# Designing a minibinder against bacterial 5-formyltetrahydrofolate cyclo-ligase

Target sequence: MTKAEIRRRLLAAREQLSPTERQEYSLAIAEHLWAQPEYLMARALHVYLPIRGEVDTQPIIERAWSEGKSVFVPVVTHDASELAHAVMTADSQLDEGPYGIPAPADAVLLGTAELDGYSPLVLVPLVAFDRMLYRVGYGKGYYDRFLSSVPFVRFGLAYAMQFVEEIPREEHDQQLDAVITELGVVRR

Starting 66-residue binder: SPAEIYSKSIEKLEEKLKNGTFTEEDNKLFIEMMFAGMAKFSGDSKLEKQFKKLIRAYIKYIRKKR

Structure prediction before any mutation:
């Protein structure tokens, strides 16, 4: 199967999860993440704000704040091919950004180089993943470009049903260090 | 049939989850079978219902273990 075929099939299947299932699985994913040494050692997270049935990161963000971890979120702009980043706090208000992706209102945008001193654990959204920890995203290449430019630990957050046997590999595709599912952690 | 064999193997592991005899070896087998089964039997509504029931049971098991 091509990446486009995988994307179409897995997005359709993900839409069939009920709101209750999404909430229950997302909390289980968070619980698995909280037990990982990379999470426990991290002083900062880089974490997406979920859209359209992605794994819910709200419990992860709230706990990170309660533990004193800094939280960075990706910010997409209409004219940029690369992600920007913003600090998010409990007082942040969210506006709808490009492609329906939420972002903190009035945030100071950071470039990727400004994250170096924080070395955040990066939580990566995905549509599909395989046992070699390659992923299919939405097809814009934002995370592959971001991850190629930094040495940060990168964990995918996924429902177990997003697993596929093999993802077609392209030269610039970035591997994840782990994928966290409701069934547990998948490592290489 | 392959679906019947798979379903019976999963039923054995579900019983172990519920009666407290589920081991680390069972856990490795369970995880491998669940990923393979969800990929192989995608679209089978009866097996999908079974998968969801097992996922819920497994989540409860892991929470008790922690």
């Amino acid at each position: 199967m091509t990446k486009a075929e995988i994307r179409r099939r897995l997005l359709a299947a993900r839409e069939q999860l009920s709101p209750t299932e999404r909430q229950e699985y997302s909390l289980a994913i968070a619980e698995h993440l909280w037990a990982q040494p990379e999470y426990l050692m991290a002083r900062a997270l880089h974490v997406y704000l979920p859209i359209r049935g992605e794994v819910d990161t709200q419990p992860i963000i709230e706990r990170a704040w309660s533990e004193g971890k800094s939280v960075f979120v990706p910010v997409v702009t209409h004219d940029a091919s690369e992600l920007a980043h913003a600090v998010m706090t409990a007082d942040s208000q969210l506006d709808e950004g490009p492609y329906g992706i939420p972002a903190p209102a009035d945030a100071v945008l950071l470039g990727t180089a400004e994250l170096d001193g924080y070395s955040p654990l990066v939580l990566v959204p995905l549509v599909a993943f395989d046992r070699m920890l390659y992923r299919v995203g939405y097809g814009k290449g934002y995370y592959d470009r971001f991850l190629s430019s930094v040495p940060f630990v990168r964990f995918g957050l996924a429902y177990a049903m997003q697993f596929v046997e093999e993802i077609p590999r392209e030269e610039h595709d970035q591997q994840l260090d782990a994928v966290i599912t409701e069934l547990g952690v998948v490592r290489r | 049939s392959p679906a019947e064999i798979y379903s019976k193997s999963i039923e054995k592991l579900e019983e172990k989850l519920k009666n407290g005899t589920f081991t680390e070896e069972d856990n490795k087998l369970f995880i491998e079978m669940m990923f393979a089964g969800m990929a192989k039997f995608s679209g089978d509504s009866k097996l999908e219902k079974q998968f969801k029931k097992l996922i819920r049971a497994y989540i409860k098991y892991i929470r008790k273990k922690r």

Every structure and binding outcome here was predicted by computation, and none was measured in an assay.

## The acidic patch at target Glu21 and Glu24

The first step evaluated I31A, K52E and R56K, and this binder was predicted to bind far more weakly than the start. Binder Ile31 had packed against target Leu183, while Lys52 and Arg56 had formed salt bridges with target Glu21 and Glu24. The variant could not be placed reliably. Shrinking a hydrophobic contact and facing one glutamate with another were both plausible costs.

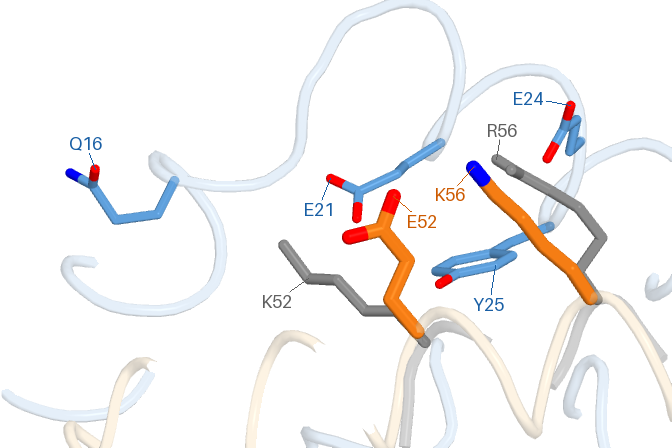
K52E and R56K near target Glu21, Glu24 and Tyr25, with old side chains gray, new ones orange and target residues blue. These views use one predicted model apiece and draw its polar contacts as dashes; the discussion ignores those that don't recur across predictions.

What R56Y with R66Q did was boost predicted binding greatly, and this became the working design. Binder Tyr56 gave up the salt bridge but still lay against target Glu24, perhaps because a ring can cover the aliphatic stem of a glutamate. Binder Arg66 had only grazed target Glu31 and His32, and Gln66 held no lasting contact. The credit belonged to the pair.

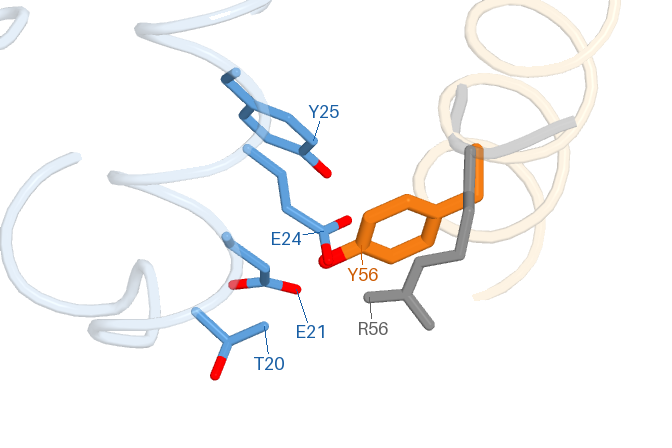
R56Y beside target Glu21, Glu24 and Tyr25.

With I31L, A39K and K52H, predicted binding suffered badly, and no dependable pose emerged. The mutations disturbed binder contacts at target Leu183, Phe163 and Glu165, and Glu21, respectively. Histidine, shorter than lysine and mostly neutral, was probably a poor salt-bridge partner for Glu21.

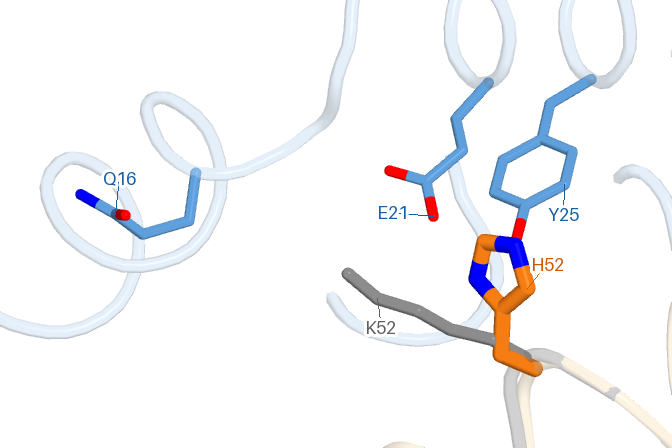
K52H, laid onto the earlier design's pose, near target Gln16, Glu21 and Tyr25.

## Helix 2 at target Phe163, and the rim of helix 3

Next came I31V, F35Y and A36R, giving a binder predicted to be far weaker than the working design. Binder Tyr35 hydrogen-bonded to target Thr181, and Arg36 formed a salt bridge with target Glu165, but also approached the like charge of target Arg131. Meanwhile binder Val31 nearly let go of target Leu183, Met34 lost it, and Met38 lost target Met161. The new polar contacts apparently could not pay for this rearranged packing.

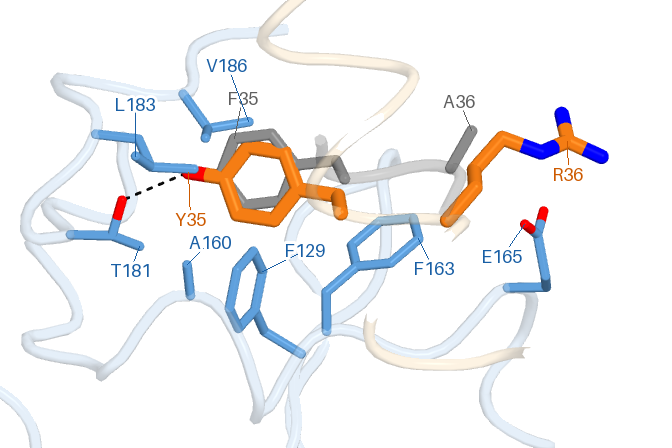
F35Y and A36R among target Phe129, Phe163, Glu165 and Thr181.

The effect of A36Y with S42E was to cut predicted binding sharply. Binder Ala36 and Ser42 had scarcely reached the target; now Tyr36 rested on target Phe163 and Glu165, and Glu42 paired with target Arg9. These contacts looked favorable and did not explain the loss.

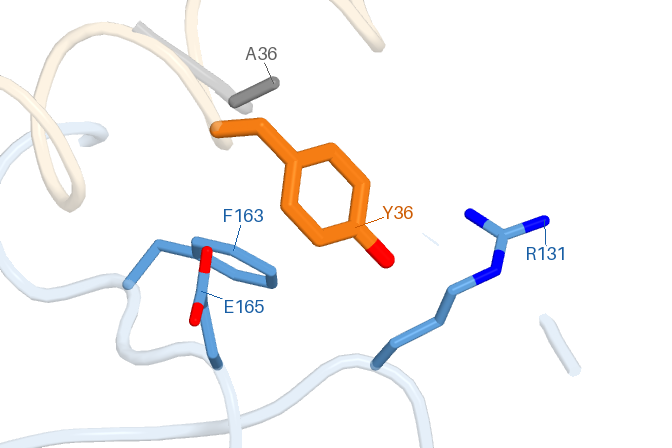
A36Y near target Arg131, Phe163 and Glu165.

As for F30Y, I59M and R63F, predicted binding fell steeply, leaving no trustworthy pose. Binder Phe30 had brushed target Leu183, Ile59 had sat on target Tyr25 and Ala28, and Arg63 had formed a salt bridge with target Glu31. Phenylalanine could not replace that charge pair, though any of the mutations might have mattered.

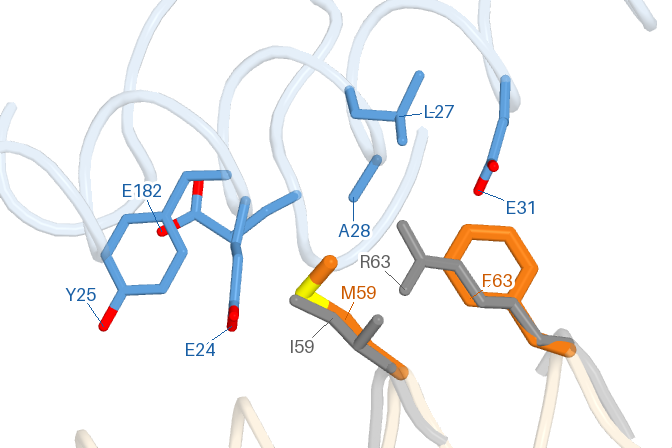
R63F and I59M, laid onto the earlier design's pose, near target Tyr25, Ala28 and Glu31.

A binder carrying F30Y and I62L was predicted to bind much more weakly, and its position was uncertain. Binder Phe30 and Ile62 had only skimmed target Leu183 and His32, so lost contacts explained little. F30Y, shared with the previous step, was suspect but never tested alone.

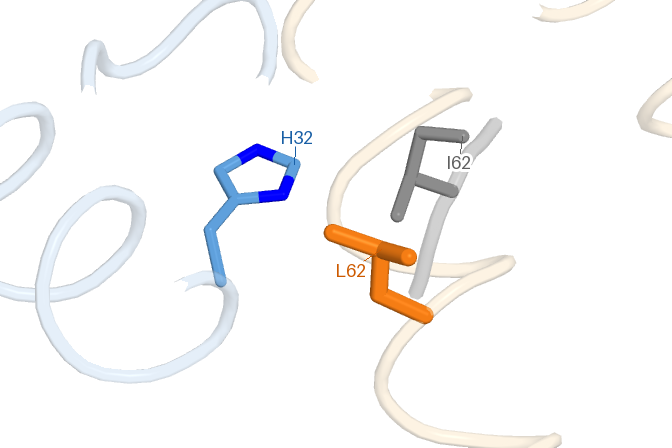
I62L beside target His32.

## The hydrophobic patch from target Ala160 to Leu183

Together, N27H, F35L and A39Y strengthened predicted binding, and all were carried forward. Binder His27 hydrogen-bonded to the backbone of target Leu183, where Asn27 had made no stable contact. Binder Leu35 kept target Ala160 and Phe163, trading Thr181 and Val186 for Phe129 and Leu183, while Tyr39 added target Val164 to the Phe163 and Glu165 that alanine had touched.

Binder Phe30 and Ile55 also settled onto target Leu183, and Ile31 reached target Gly184, although Lys52 stopped packing on target Glu21. The smaller residue at 35 may have let the helices seat more closely, but no mutation was isolated.

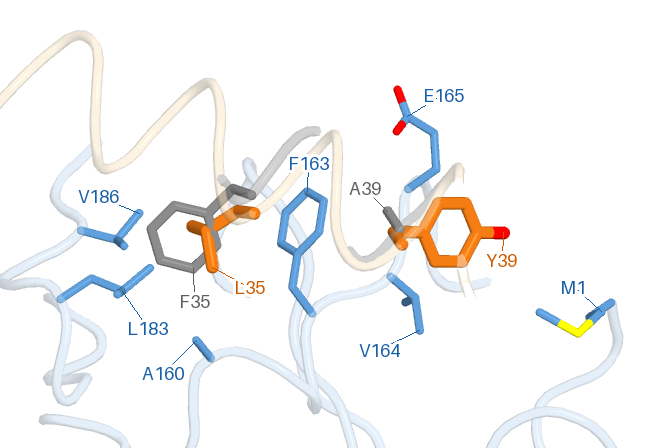
F35L and A39Y against target Ala160, Phe163, Val164, Glu165 and Leu183.

On making L35W and I55V, predicted binding dropped heavily, with no convincing pose. Tryptophan may have crowded the hydrophobic site that binder Leu35 had occupied, while valine shortened the side chain spanning target Tyr25 and Leu183.

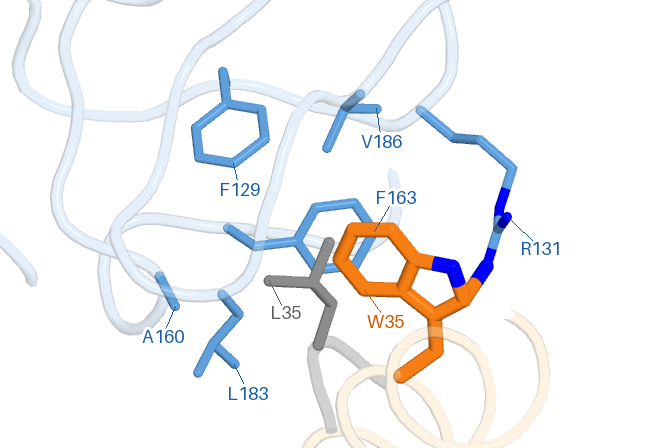
L35W among target Phe129, Ala160, Phe163 and Leu183.

The next step tested E32K and L35M, and this binder was predicted to be far weaker. Neither glutamate nor lysine at binder position 32 touched the target steadily. Binder Met35 exchanged target Leu183 for Val186. That shift could have hurt, as could the added positive charge in the vicinity of target Arg131.

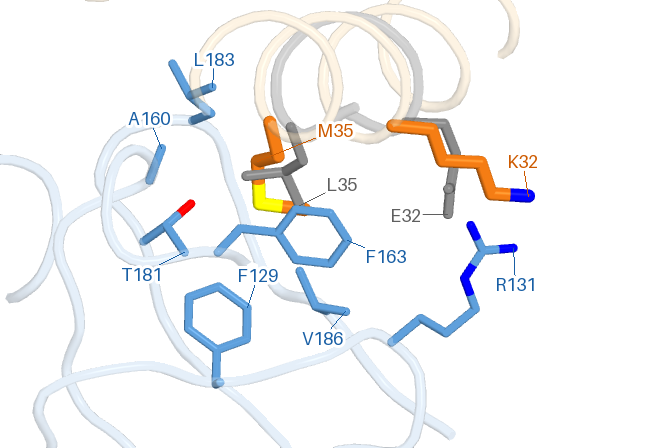
L35M and E32K near target Arg131, Phe163, Leu183 and Val186.

What K28E, M38L and F41L did was greatly reduce predicted binding, and the pose became unreliable. Of these binder residues, only Met38 had held the target, at Ala160 and Met161. Branched leucine may have fitted there less well than flexible methionine, though the other mutations could have affected the binder itself.

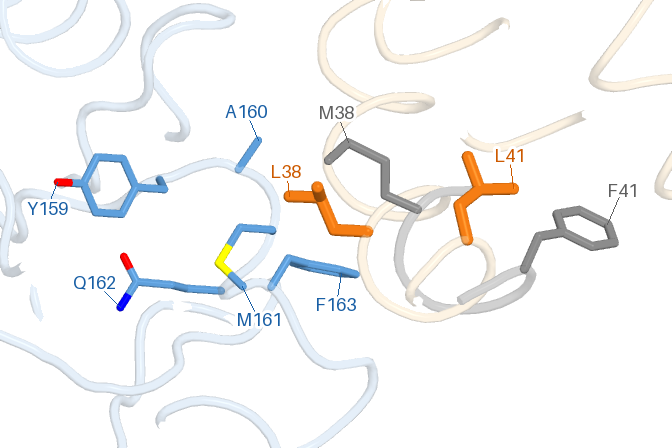
M38L and F41L, laid onto the earlier design's pose, near target Ala160, Met161 and Phe163.

With L35M, Y39L and R63S, predicted binding suffered severely, and the binder could not be positioned with confidence. The step altered binder Leu35 in the hydrophobic patch, removed the ring covering target Phe163 to Glu165, and took away the charged partner of target Glu31, so the loss had several possible sources.

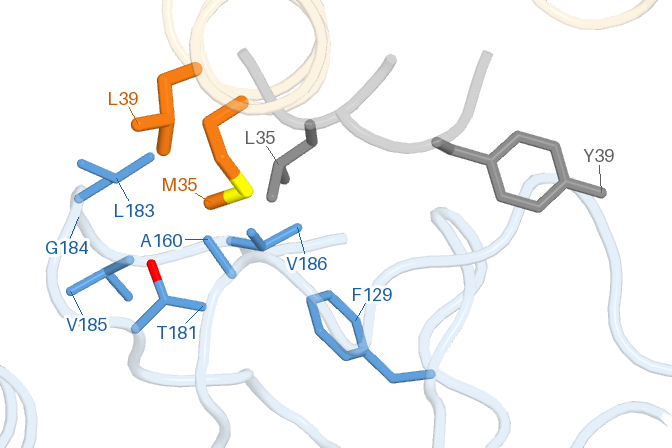
L35M and Y39L, with target Phe129, Ala160, Leu183 and Val186.

## Helix 3 at target Tyr25, and the binder's N-terminus

Evaluated alone, I55M gave a binder predicted to bind far more weakly. Binder Met55 kept isoleucine's contacts with target Tyr25 and Leu183 and added Glu182, so the contacts did not account for the drop. Taken with the step containing I55V, it suggested a preference for isoleucine's particular size and shape.

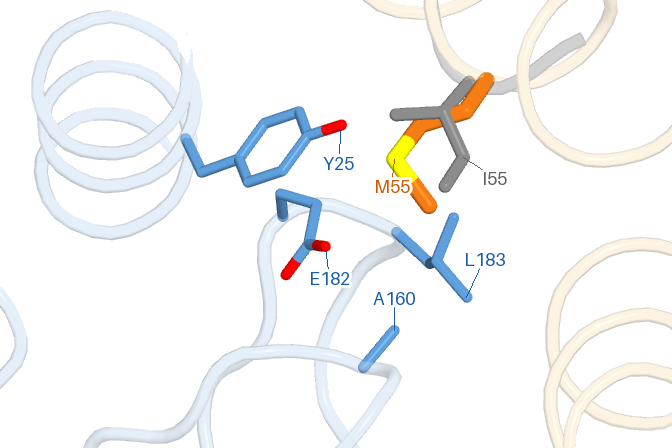
I55M among target Tyr25, Glu182 and Leu183.

The effect of P2E was to boost predicted binding, and it joined the working design. Neither proline nor glutamate at this position in binder helix 1 contacted the target steadily. Any benefit was presumably indirect, perhaps because a negative charge suits the start of a helix.

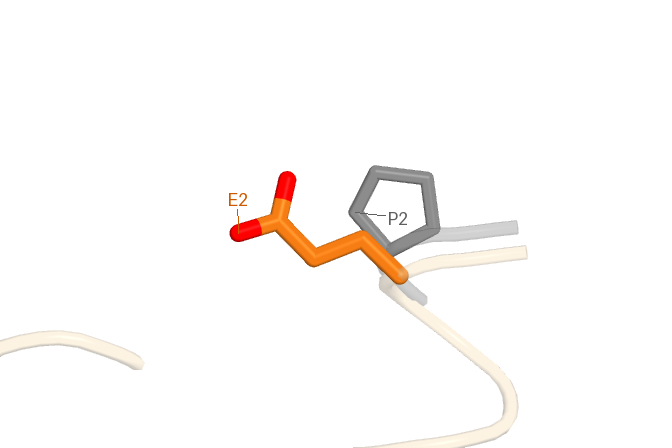
P2E, with no target residue close enough to be drawn.

## The flanks at target Glu165 and His32

When A36Y was made alone, predicted binding was essentially unaffected, and the mutation was not kept. Binder Tyr36 packed on target Phe163, which alanine had only grazed, and binder Glu32 met target Arg131. This cast suspicion on S42E in the earlier pairing, although the working design had changed since then.

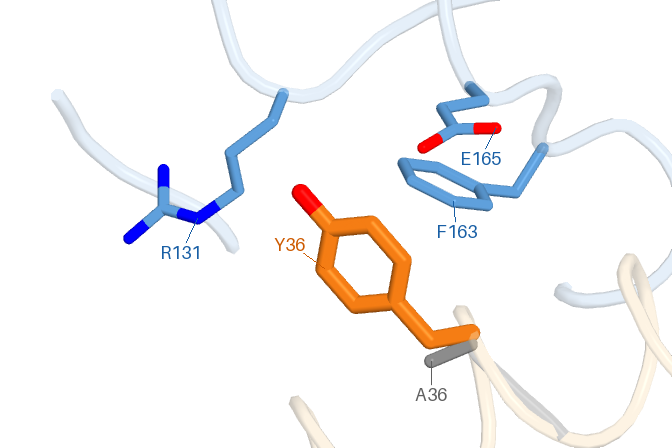
A36Y beside target Arg131, Phe163 and Glu165.

The combination of L35F, Y56H and Y58L gave a binder predicted to be much weaker. Binder Phe35 added target Phe129 and Val186, but Met38 lost target Met161. Binder His56 hydrogen-bonded to target Glu24 in place of tyrosine's packing, which by then covered Glu24 and Tyr25. Binder Leu58 still touched target Leu183 but lost its packing on His32 and the hydrogen bonds to His32 and the Leu183 backbone. Reduced aromatic coverage from helix 3 was one plausible cause.

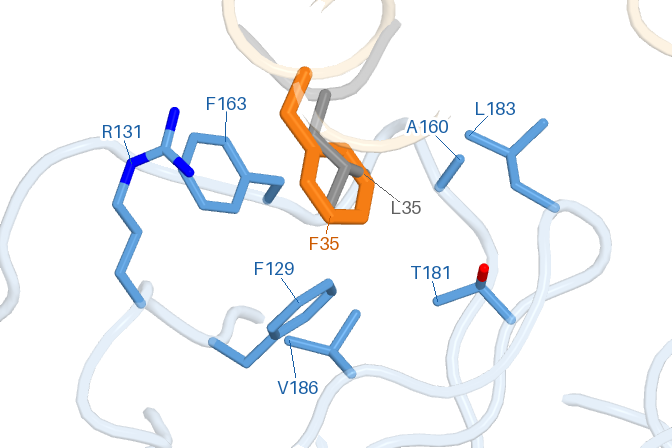
L35F among target Phe129, Ala160, Phe163, Leu183 and Val186.

What A36Y, K53E and Y58F did was leave predicted binding about where it was, so the working design stood. Binder Tyr36 again lay on target Phe163, and position 53 stayed off the target. Binder Phe58 lost tyrosine's hydrogen bonds but kept its packing on target His32 and Leu183. The ring thus seemed to matter more than the hydroxyl, unless the other mutations masked a cost.

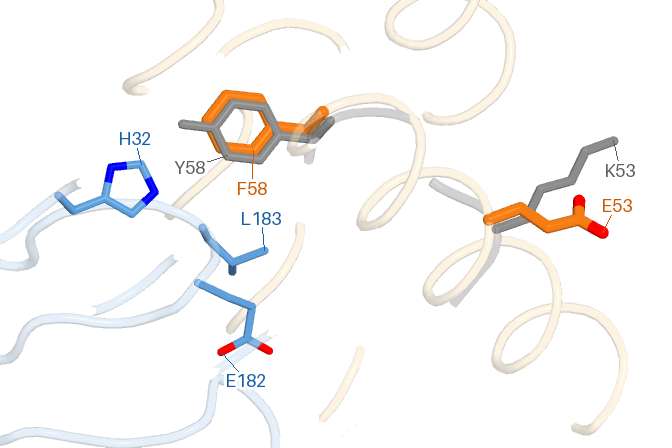
Y58F and K53E, with target His32, Glu182 and Leu183.

## What the target wants from a binder

The best design carried P2E, N27H, F35L, A39Y, R56Y and R66Q. It was predicted to bind far more strongly than the start, with a confidently modelled interface.

Final sequence: SEAEIYSKSIEKLEEKLKNGTFTEEDHKLFIEMMLAGMYKFSGDSKLEKQFKKLIYAYIKYIRKKQ

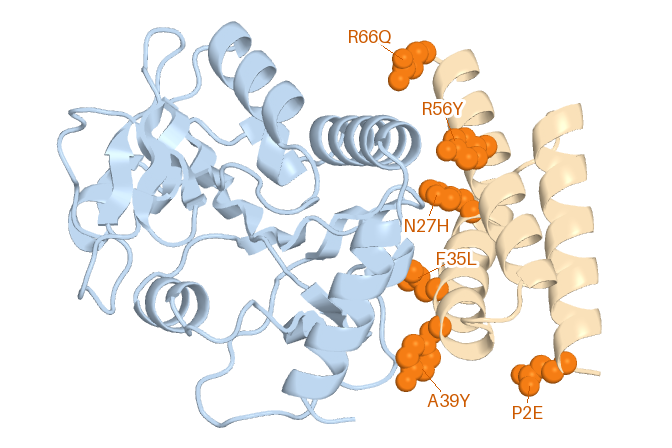
The final complex, with the target pale blue, the binder pale orange and side chains that differ from the start as orange spheres.

The predictions favored a hydrophobic enclosure of target Leu183, built from binder Phe30, Ile31, Met34, Leu35, Ile55 and Tyr58, with His27 hydrogen-bonding to its backbone. Alongside it, they favored binder Leu35 on target Ala160 and Phe163, Met38 on Ala160 and Met161, and an aromatic residue at 39 over Phe163 to Glu165.

Along helix 3, the favored arrangement put binder Ile55, Tyr56 and Ile59 on target Tyr25, with an aromatic ring at 58 against target His32. Polar partners lined the edge: binder Lys52 paired with target Glu21, and Gln66 hydrogen-bonded to target Glu31 in the final model. Away from the interface, glutamate was preferred to proline at binder position 2.

The predictions argued most directly against methionine at binder position 55. They also disfavored variants that changed Ile31, replaced Leu35, or removed the positive charge at 52 or 63, though those mutations always came with others. Tyrosine at 36 brought no predicted gain, and extra contacts alone were a poor guide to a better design.